Designing a minibinder against a DUF47 family protein

How do you cover a greasy patch that has carboxylates all around it? This site, on a DUF47 family protein from Methanomicrobia, mixes exposed leucine, alanine and phenylalanine with aspartates and glutamates, which are costly to strip of water. The binder facing it has 77 residues. All binding effects below are predictions from evaluating computer-modelled structures, and nothing is measured.

Target sequence: MREEKKEKKVSEIFLKTVNSFYKESATIFKECDEILDNYKKGKDITDDLNAFKLRRPSIFALIDGIFHKEVDLEDKLDRAGIEEEKREKMREFKNRFAGLSDEIDLFVLAELGIGI

Starting binder: SRLTAFQVKKFRQLREKVEASSPEALAPYTADIAQLVVKRIARLDGLAGGGEISEEEAKGYTKEQLLELFDRLERRA

Predicted structure:
């Protein structure tokens, strides 16, 4: 019973994250492209990633979970009953950041993820 | 090839955290850290993708072995 209520709350958060992402997807893709461009220029993207995380904490947490293999995106989309148009946008988003997956992992481990 | 400014800064910061942490505190992160450093060394050696080690091998790294991986990365860069 507590596990079912907790699972429903987690699903509601994910659905809200997907819907918020879909509504703002053009802006989010532009932000991702700017980070990728700075990275390709050899710049330090620490501030860019921090700013993105502050603006979009749920979306950043989702990508972190996907890259650490803690989240199976297709399984979560299926279980939440997400319509195909939103699924396509989520896949495109994942693919945009896939080129930075190791850099995001490094960022999280170095800045945010290791407790002492 | 070589490390970007971002990578140099973050790998140095991560090495400092590993050195400062007890083996027990590191245990949940060992596989992720080992994999990350091994893959970067492989990319510096010219491997396009690959260089990934098994999850079981990655979990087997000690703190001292992790620190040696960082030292190898620094020498390679």
């Amino acid at each position: 019973m507590r596990e079912e209520k907790k699972e429903k709350k987690v699903s509601e958060i994910f659905l809200k994250t997907v819907n918020s992402f879909y509504k703002e997807s053009a802006t989010i893709f532009k932000e991702c492209d700017e980070i990728l461009d700075n990275y390709k220029k050899g710049k330090d993207i620490t501030d860019d990633l921090n700013a993105f995380k502050l603006r979009r904490p749920s979306i950043f947490a989702l990508i972190d979970g996907i890259f650490h293999k803690e989240v199976d995106l297709e399984d979560k989309l299926d279980r939440a009953g997400i319509e195909e148009e939103k699924r396509e946008k989520m896949r495109e988003f994942k693919n945009r950041f896939a080129g930075l997956s190791d850099e995001i992992d490094l960022f999280v481990l170095a800045e945010l993820g290791i407790g002492i | 090839s070589r490390l970007t400014a971002f990578q140099v800064k973050k790998f140095r910061q991560l090495r400092e955290k590993v050195e400062a942490s007890s083996p027990e505190a590191l245990a949940p992160y060992t596989a992720d850290i080992a994999q990350l450093v091994v893959k970067r060394i492989a990319r510096l050696d010219g491997l396009a993708g690959g260089g990934e080690i098994s999850e079981e091998e990655a979990k087997g790294y000690t703190k001292e072995q992790l620190l040696e991986l960082f030292d190898r990365l620094e020498r390679r860069a």

Mutations always refer to the binder. Each design is built on and compared with the baseline, the best sequence so far, which is initially the starting binder.

1. Against the baseline, p.Ala5Val + p.Phe11Met is predicted to make a far poorer binder. In helix 1, Ala5 grazes target Gly42 and Phe11 rests on target Leu106. The mutant has no reliable pose, so its contacts cannot explain the drop.

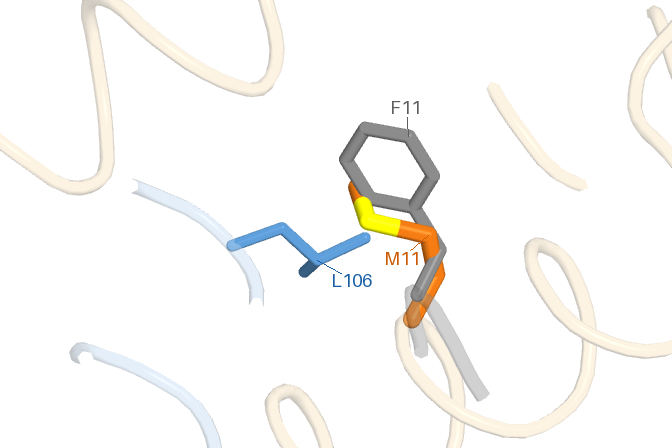
p.Phe11Met beside target Leu106, with the old side chain gray, the new one orange and the target blue. Dashes in these pictures mark polar contacts in a single prediction; the text goes by what most predictions agree on, which may be fewer bonds.

2. If p.Gln7Met + p.Ile33Phe is introduced, binding is expected to weaken sharply. Gln7 hydrogen-bonds to target Tyr39 and Glu103, while Ile33 in helix 3 brushes target Leu109 and Ile114. No convincing complex forms in the model. Methionine cannot replace those hydrogen bonds, though the bulkier phenylalanine could also matter.

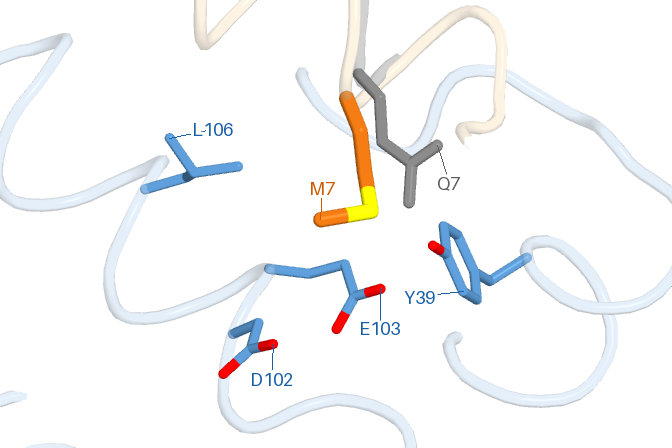
p.Gln7Met with target Tyr39, Asp102, Glu103 and Leu106.

3. For the p.Thr4Ile + p.Lys17Asp variant, predicted binding deteriorates badly. Loop residue Thr4 skims target Tyr39, and Lys17 in helix 1 lies against target Ala110. The mutant cannot be placed with confidence. A short acidic side chain may suit this acidic neighborhood poorly.

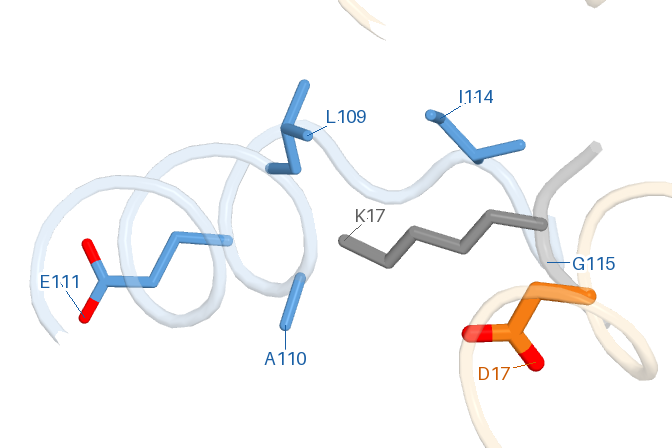
p.Lys17Asp near target Leu109, Ala110 and Glu111.

4. The sequence containing p.Lys9Glu + p.Gln13Asn is modelled to bind much more loosely. Lys9 loses its salt bridge to target Asp44, Gln13 loses its faint touch on target Ala110 and Glu111, and neither replacement holds a contact. Binder Phe6 also leaves target Ile45, Thr46 and Leu49. Charge repulsion plausibly loosens this end of helix 1.

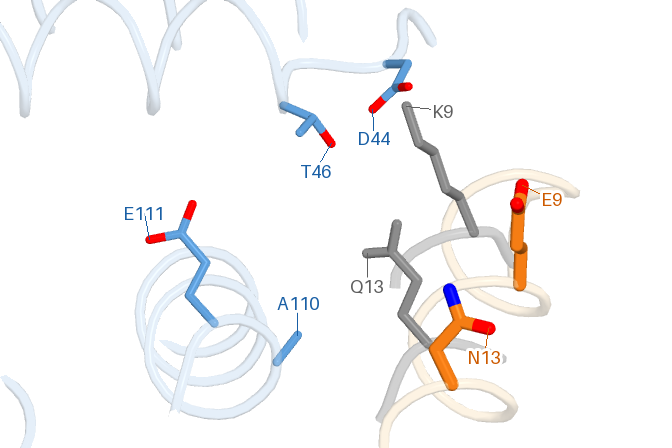
p.Lys9Glu + p.Gln13Asn with target Asp44, Thr46, Ala110 and Glu111.

5. The binder bearing p.Gln7Glu + p.Phe11Asn is predicted to fall far short of the baseline. No dependable pose emerges. Putting an acid where Gln7 bonds to target Glu103 could hurt, as could removing the ring that covers target Leu106.

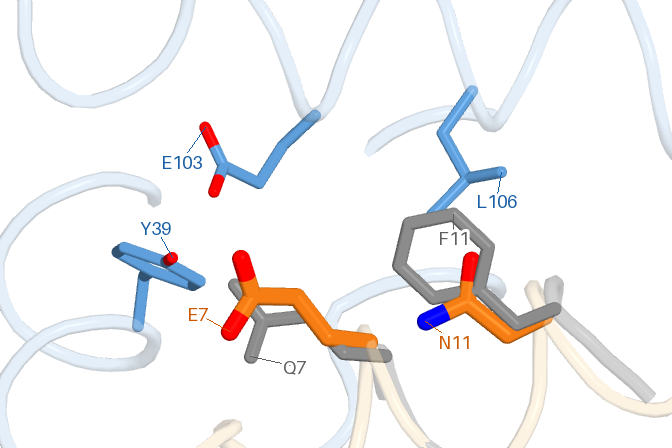
p.Gln7Glu + p.Phe11Asn with target Tyr39, Glu103 and Leu106.

6. Following p.Ala5Tyr + p.Lys10Tyr, the binder is expected to hold much less tightly. Tyr5 reaches target Asp44. Tyr10 keeps the lysine's packing on target Thr46, Leu106 and Ala110, adds target Phe107 and a hydrogen bond to Thr46, and touches target Glu111 without the former salt bridge. These richer contacts do not explain the loss.

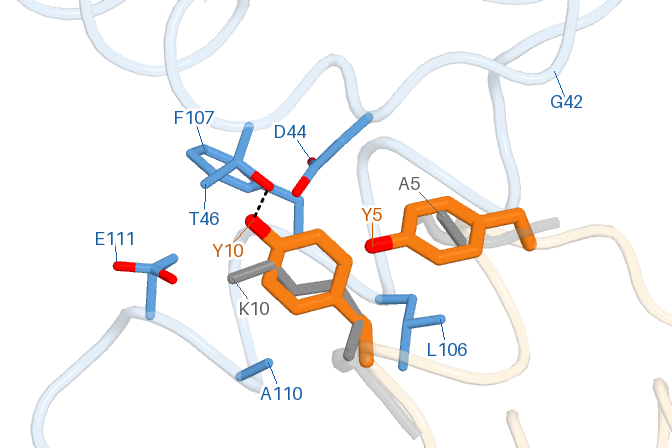
p.Ala5Tyr + p.Lys10Tyr with target Asp44, Thr46, Phe107 and Glu111.

7. Relative to the baseline, p.Lys9Glu + p.Leu14Phe is predicted to give a much poorer binder. Lys9 pairs with target Asp44, and Leu14 in helix 1 sits on target Leu109 and Ala110. With no trustworthy mutant pose, repulsion and crowding both remain possible causes.

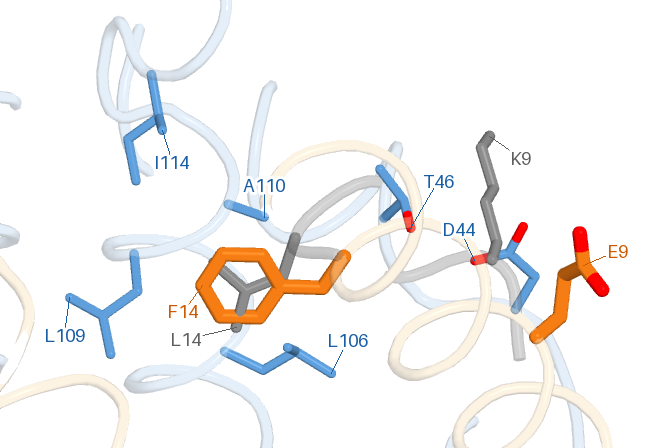
p.Lys9Glu + p.Leu14Phe with target Asp44, Leu109 and Ala110.

8. With p.Leu14Asn + p.Asp32Glu introduced, computed binding weakens greatly. The binder finds no clear placement. Asp32 in helix 3 only grazes target His68 and Leu109, so the likelier problem is a polar amide replacing Leu14 on a nonpolar surface, although neither change is isolated.

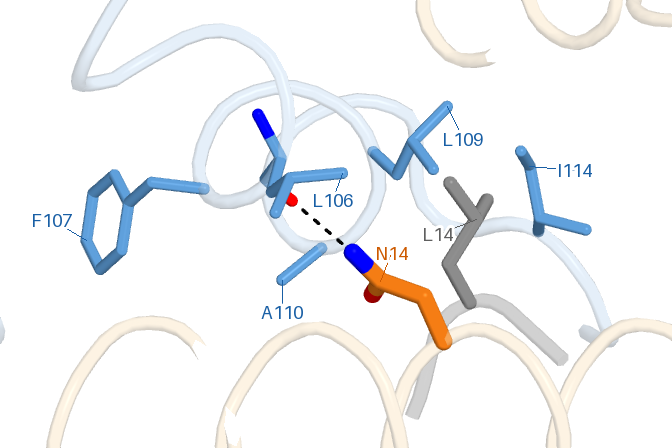
p.Leu14Asn facing target Leu106, Leu109 and Ala110.

9. For p.Ser21Leu + p.Asp32Leu, predicted binding stays about the same. Marginal contacts become real packing, with loop residue Leu21 on target Ile114 and Leu32 on target Leu109. Binder Leu36 loses target Leu106, however, which may offset the gains. The baseline stands.

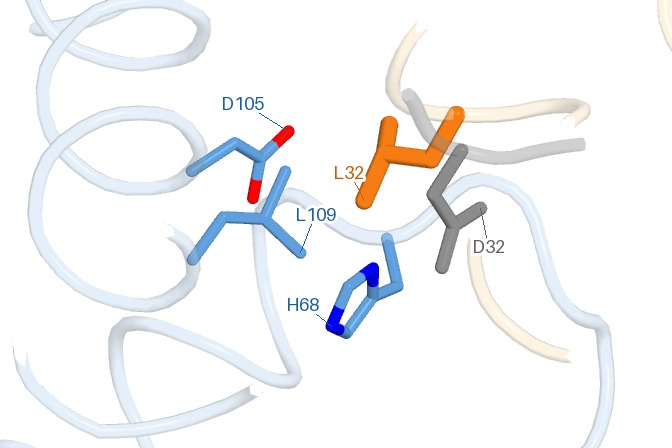
p.Asp32Leu with target His68, Asp105 and Leu109.

10. The sequence carrying p.Lys17Trp + p.Tyr29Arg binds more loosely in the model. Position 17 shifts from target Ala110 to Gly113. Loop residue Tyr29 packs against target Gly113 and Ile114 and bonds to the Gly113 backbone, whereas Arg29 just lies on target Leu112. Losing that aromatic cover may contribute.

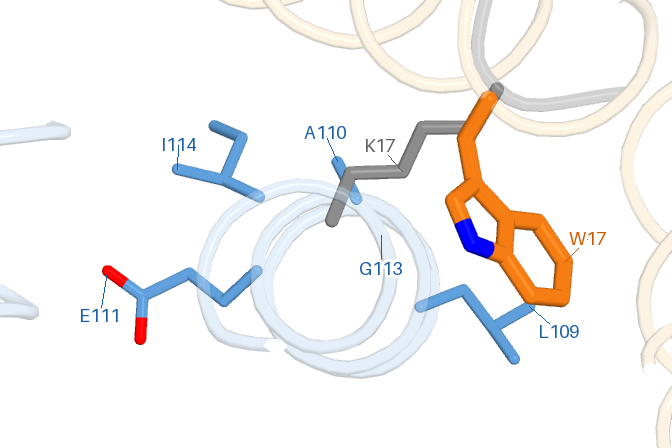
p.Lys17Trp near target Ala110, Gly113 and Ile114.

11. The binder with p.Leu14Tyr + p.Glu52Arg is predicted to underperform the baseline badly. It has no credible pose. Loop residue Glu52 makes no lasting target contact, so suspicion falls on fitting a large phenol where Leu14 meets target Leu109 and Ala110.

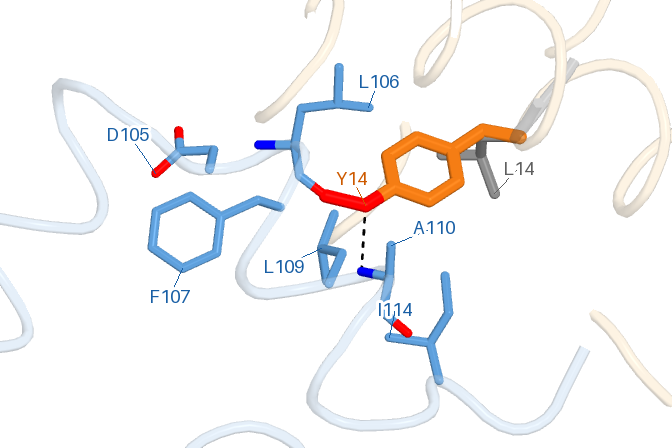
p.Leu14Tyr facing target Leu106, Leu109 and Ala110.

12. After p.Asp32Tyr + p.Arg40Lys, the binder is expected to bind less tightly. Tyr32 gains packing on target Asp105 and Leu109 and a hydrogen bond to that aspartate. Further along helix 3, the Arg40 salt bridge with target Glu103 fades to a glancing lysine contact, and binder Phe6 loses target Phe107. Which change costs most is unclear.

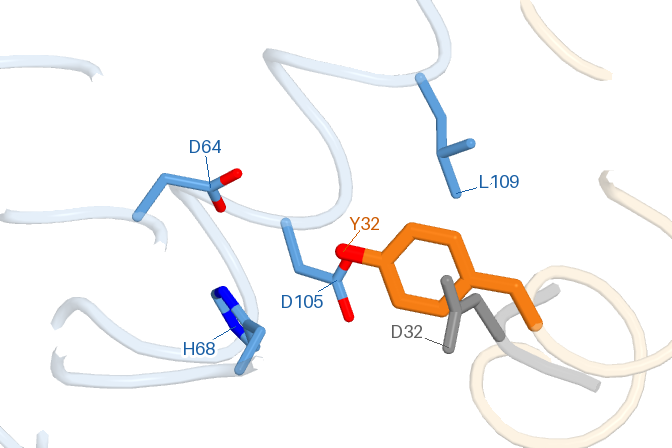
p.Asp32Tyr with target His68, Asp105 and Leu109.

13. Against the baseline, p.Ala5Pro + p.Lys10Met is predicted to make a better binder. Pro5 grazes target Gly42 as alanine does. Met10 gives up target Thr46 and the Glu111 salt bridge but covers target Leu106, Phe107 and Ala110, while binder Lys9 picks up target Thr46. A flexible nonpolar chain may fit here better than lysine or tyrosine, and proline often suits a helix's first turn. Both mutations enter the baseline.

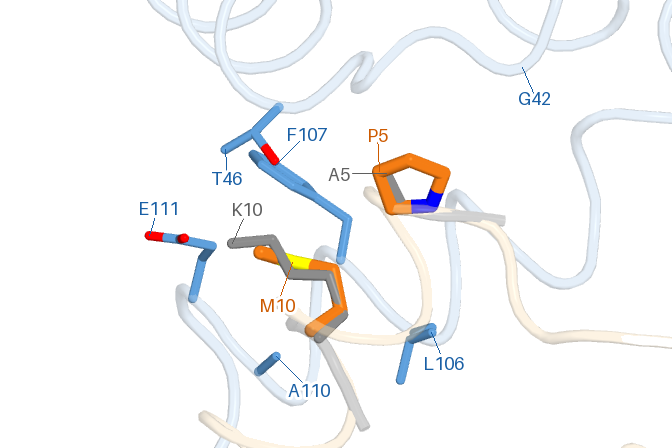
p.Ala5Pro + p.Lys10Met with target Gly42, Leu106, Phe107 and Ala110.

14. If p.Thr4Val + p.Leu14Phe is added, binding is expected to weaken drastically. No reliable complex results. Thr4 scarcely reaches target Tyr39, and every design replacing Leu14 has fared badly, suggesting that target Leu109 and Ala110 prefer leucine's size and shape.

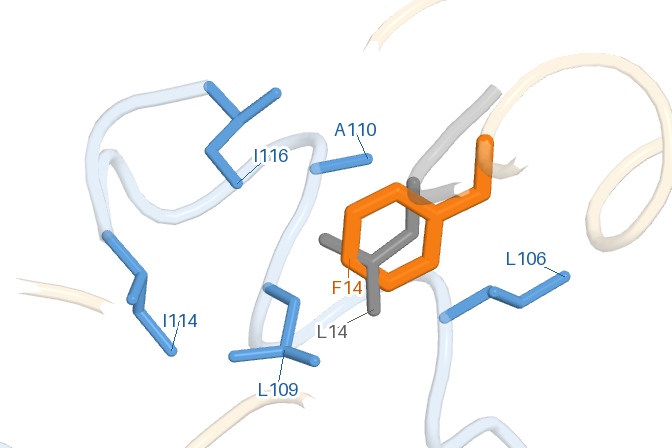
p.Leu14Phe with target Leu109, Ala110 and Ile114.

15. For the p.Thr4Asn + p.Ser21Gly variant, predicted binding improves. Asn4 still only skims target Tyr39, and position 21 trades a faint touch on target Ile114 for one on Ile116. Binder Tyr29 gains packing on target Leu109. The direct contacts explain little, though glycine might let the loop settle. Both mutations are carried forward.

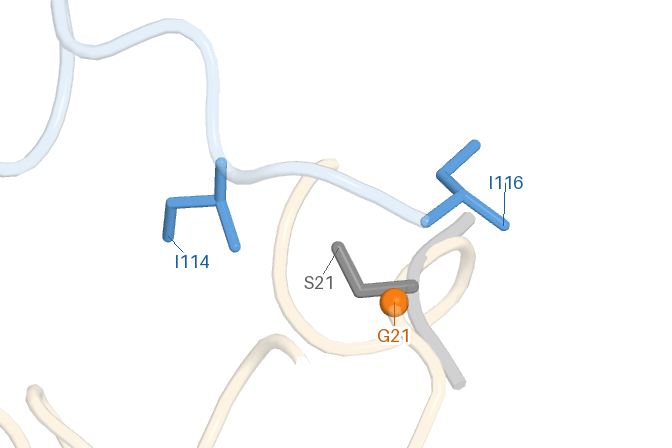
p.Ser21Gly near target Ile114 and Ile116.

16. The sequence containing p.Asn4Met + p.Lys39Asn is computed to bind more loosely. Met4 now packs against target Tyr39, and binder Ile33 against target Leu109. In helix 3, however, binder Lys39 loses its salt bridge to target Asp102, and the shorter asparagine holds no contact. That loss plausibly outweighs the added packing.

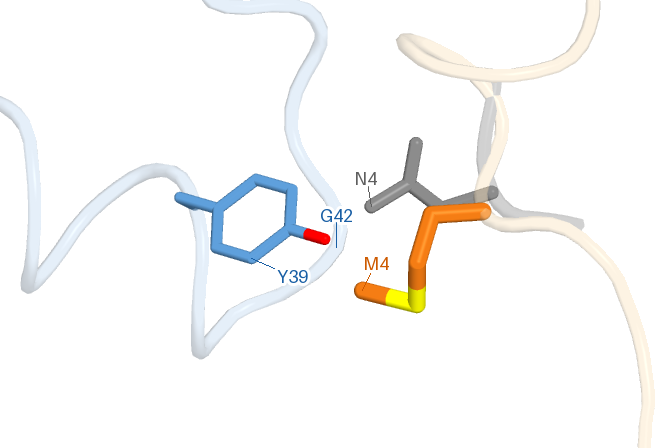
p.Asn4Met beside target Tyr39 and Gly42.

17. The binder bearing p.Phe11Tyr + p.Leu36Tyr is predicted to trail the baseline by a wide margin. Tyr11 keeps the ring contact with target Leu106. Leu36 in helix 3 nestles among target Asp102, Asp105, Leu106 and Leu109, but Tyr36 merely brushes the last three, suggesting that the ring fits this spot poorly.

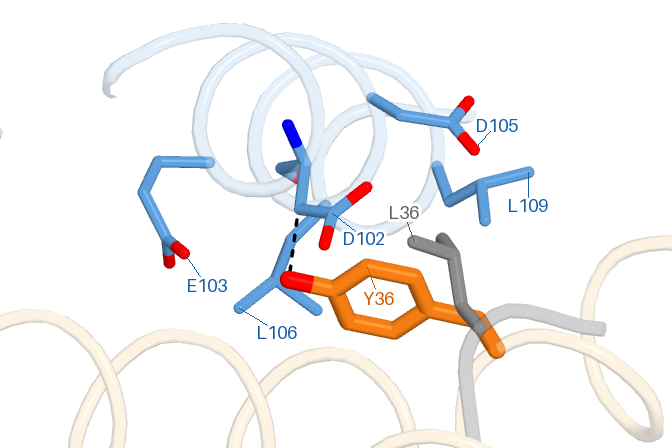
p.Leu36Tyr among target Asp102, Asp105, Leu106 and Leu109.

18. Following p.Phe6Leu + p.Arg43Ala, the binder is expected to bind far less tightly. Phe6 spans target Ile45, Thr46, Leu49, Glu103 and Phe107, and binder Arg43 in helix 3 pairs with target Asp102. The mutant has no convincing pose. Reduced nonpolar bulk, lost charge or both could be responsible.

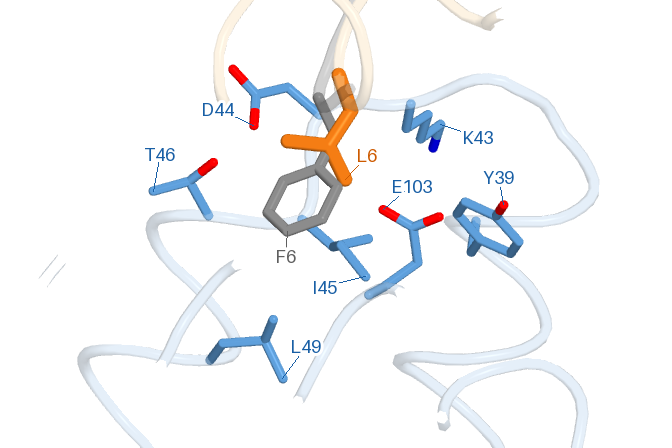
p.Phe6Leu with target Ile45, Thr46, Leu49 and Glu103.

19. Compared with the baseline, p.Phe11Tyr + p.Arg40Thr is predicted to yield a better binder. Tyr11 stays on target Leu106, while Thr40 gives up the salt bridge to target Glu103 and holds no contact. Binder Asn4 now packs against target Tyr39 and hydrogen-bonds to the backbone of target Tyr39 and Lys43, perhaps through a small reseating. Both mutations are kept. Tolerance of Tyr11 here also points to Tyr36 as the problem in design 17.

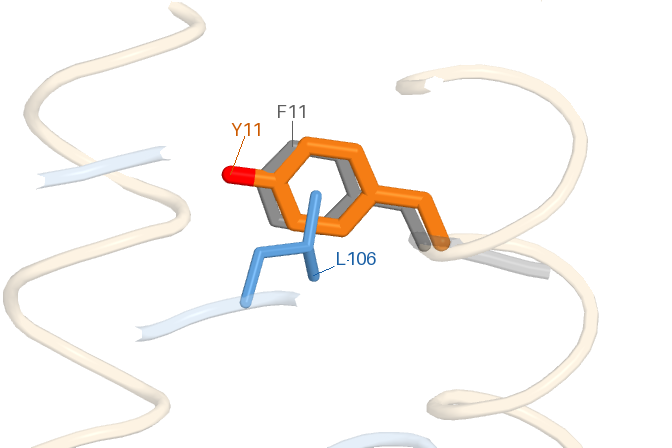
p.Phe11Tyr beside target Leu106.

Design 19 is the best overall, with a confidently modelled interface and far better predicted binding than the start. It carries p.Thr4Asn + p.Ala5Pro + p.Lys10Met + p.Phe11Tyr + p.Ser21Gly + p.Arg40Thr.

Final binder: SRLNPFQVKMYRQLREKVEAGSPEALAPYTADIAQLVVKTIARLDGLAGGGEISEEEAKGYTKEQLLELFDRLERRA

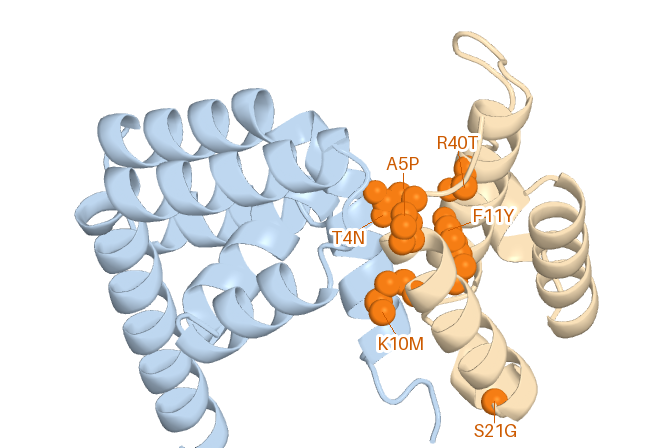
The final complex, with the target pale blue, the binder pale orange and side chains that differ from the start as orange spheres.

So what does this target want? The predictions favor a closely fitted nonpolar core. Binder Phe6 supplies a ring across target Ile45, Leu49 and Phe107, flexible Met10 and aromatic Tyr11 cover target Leu106, and leucines at binder positions 14 and 36 lie along the same target helix. Binder Tyr29 extends that cover to target Ile114.

Around the core, they favor binder Lys9 and Lys39 opposite target Asp44 and Asp102, and neutral amides at binder positions 4 and 7 for hydrogen bonding at target Tyr39. Salt bridges are not all equal, since those from binder positions 10 and 40 appear dispensable.

The predictions disfavor aromatic or polar replacements for binder Leu14, tyrosine at 10 or 36, acids at 7, 9 or 17, and shrinking Phe6. Because the mutations come in pairs, each of these preferences is an inference, and extra contacts alone do not guarantee better predicted binding.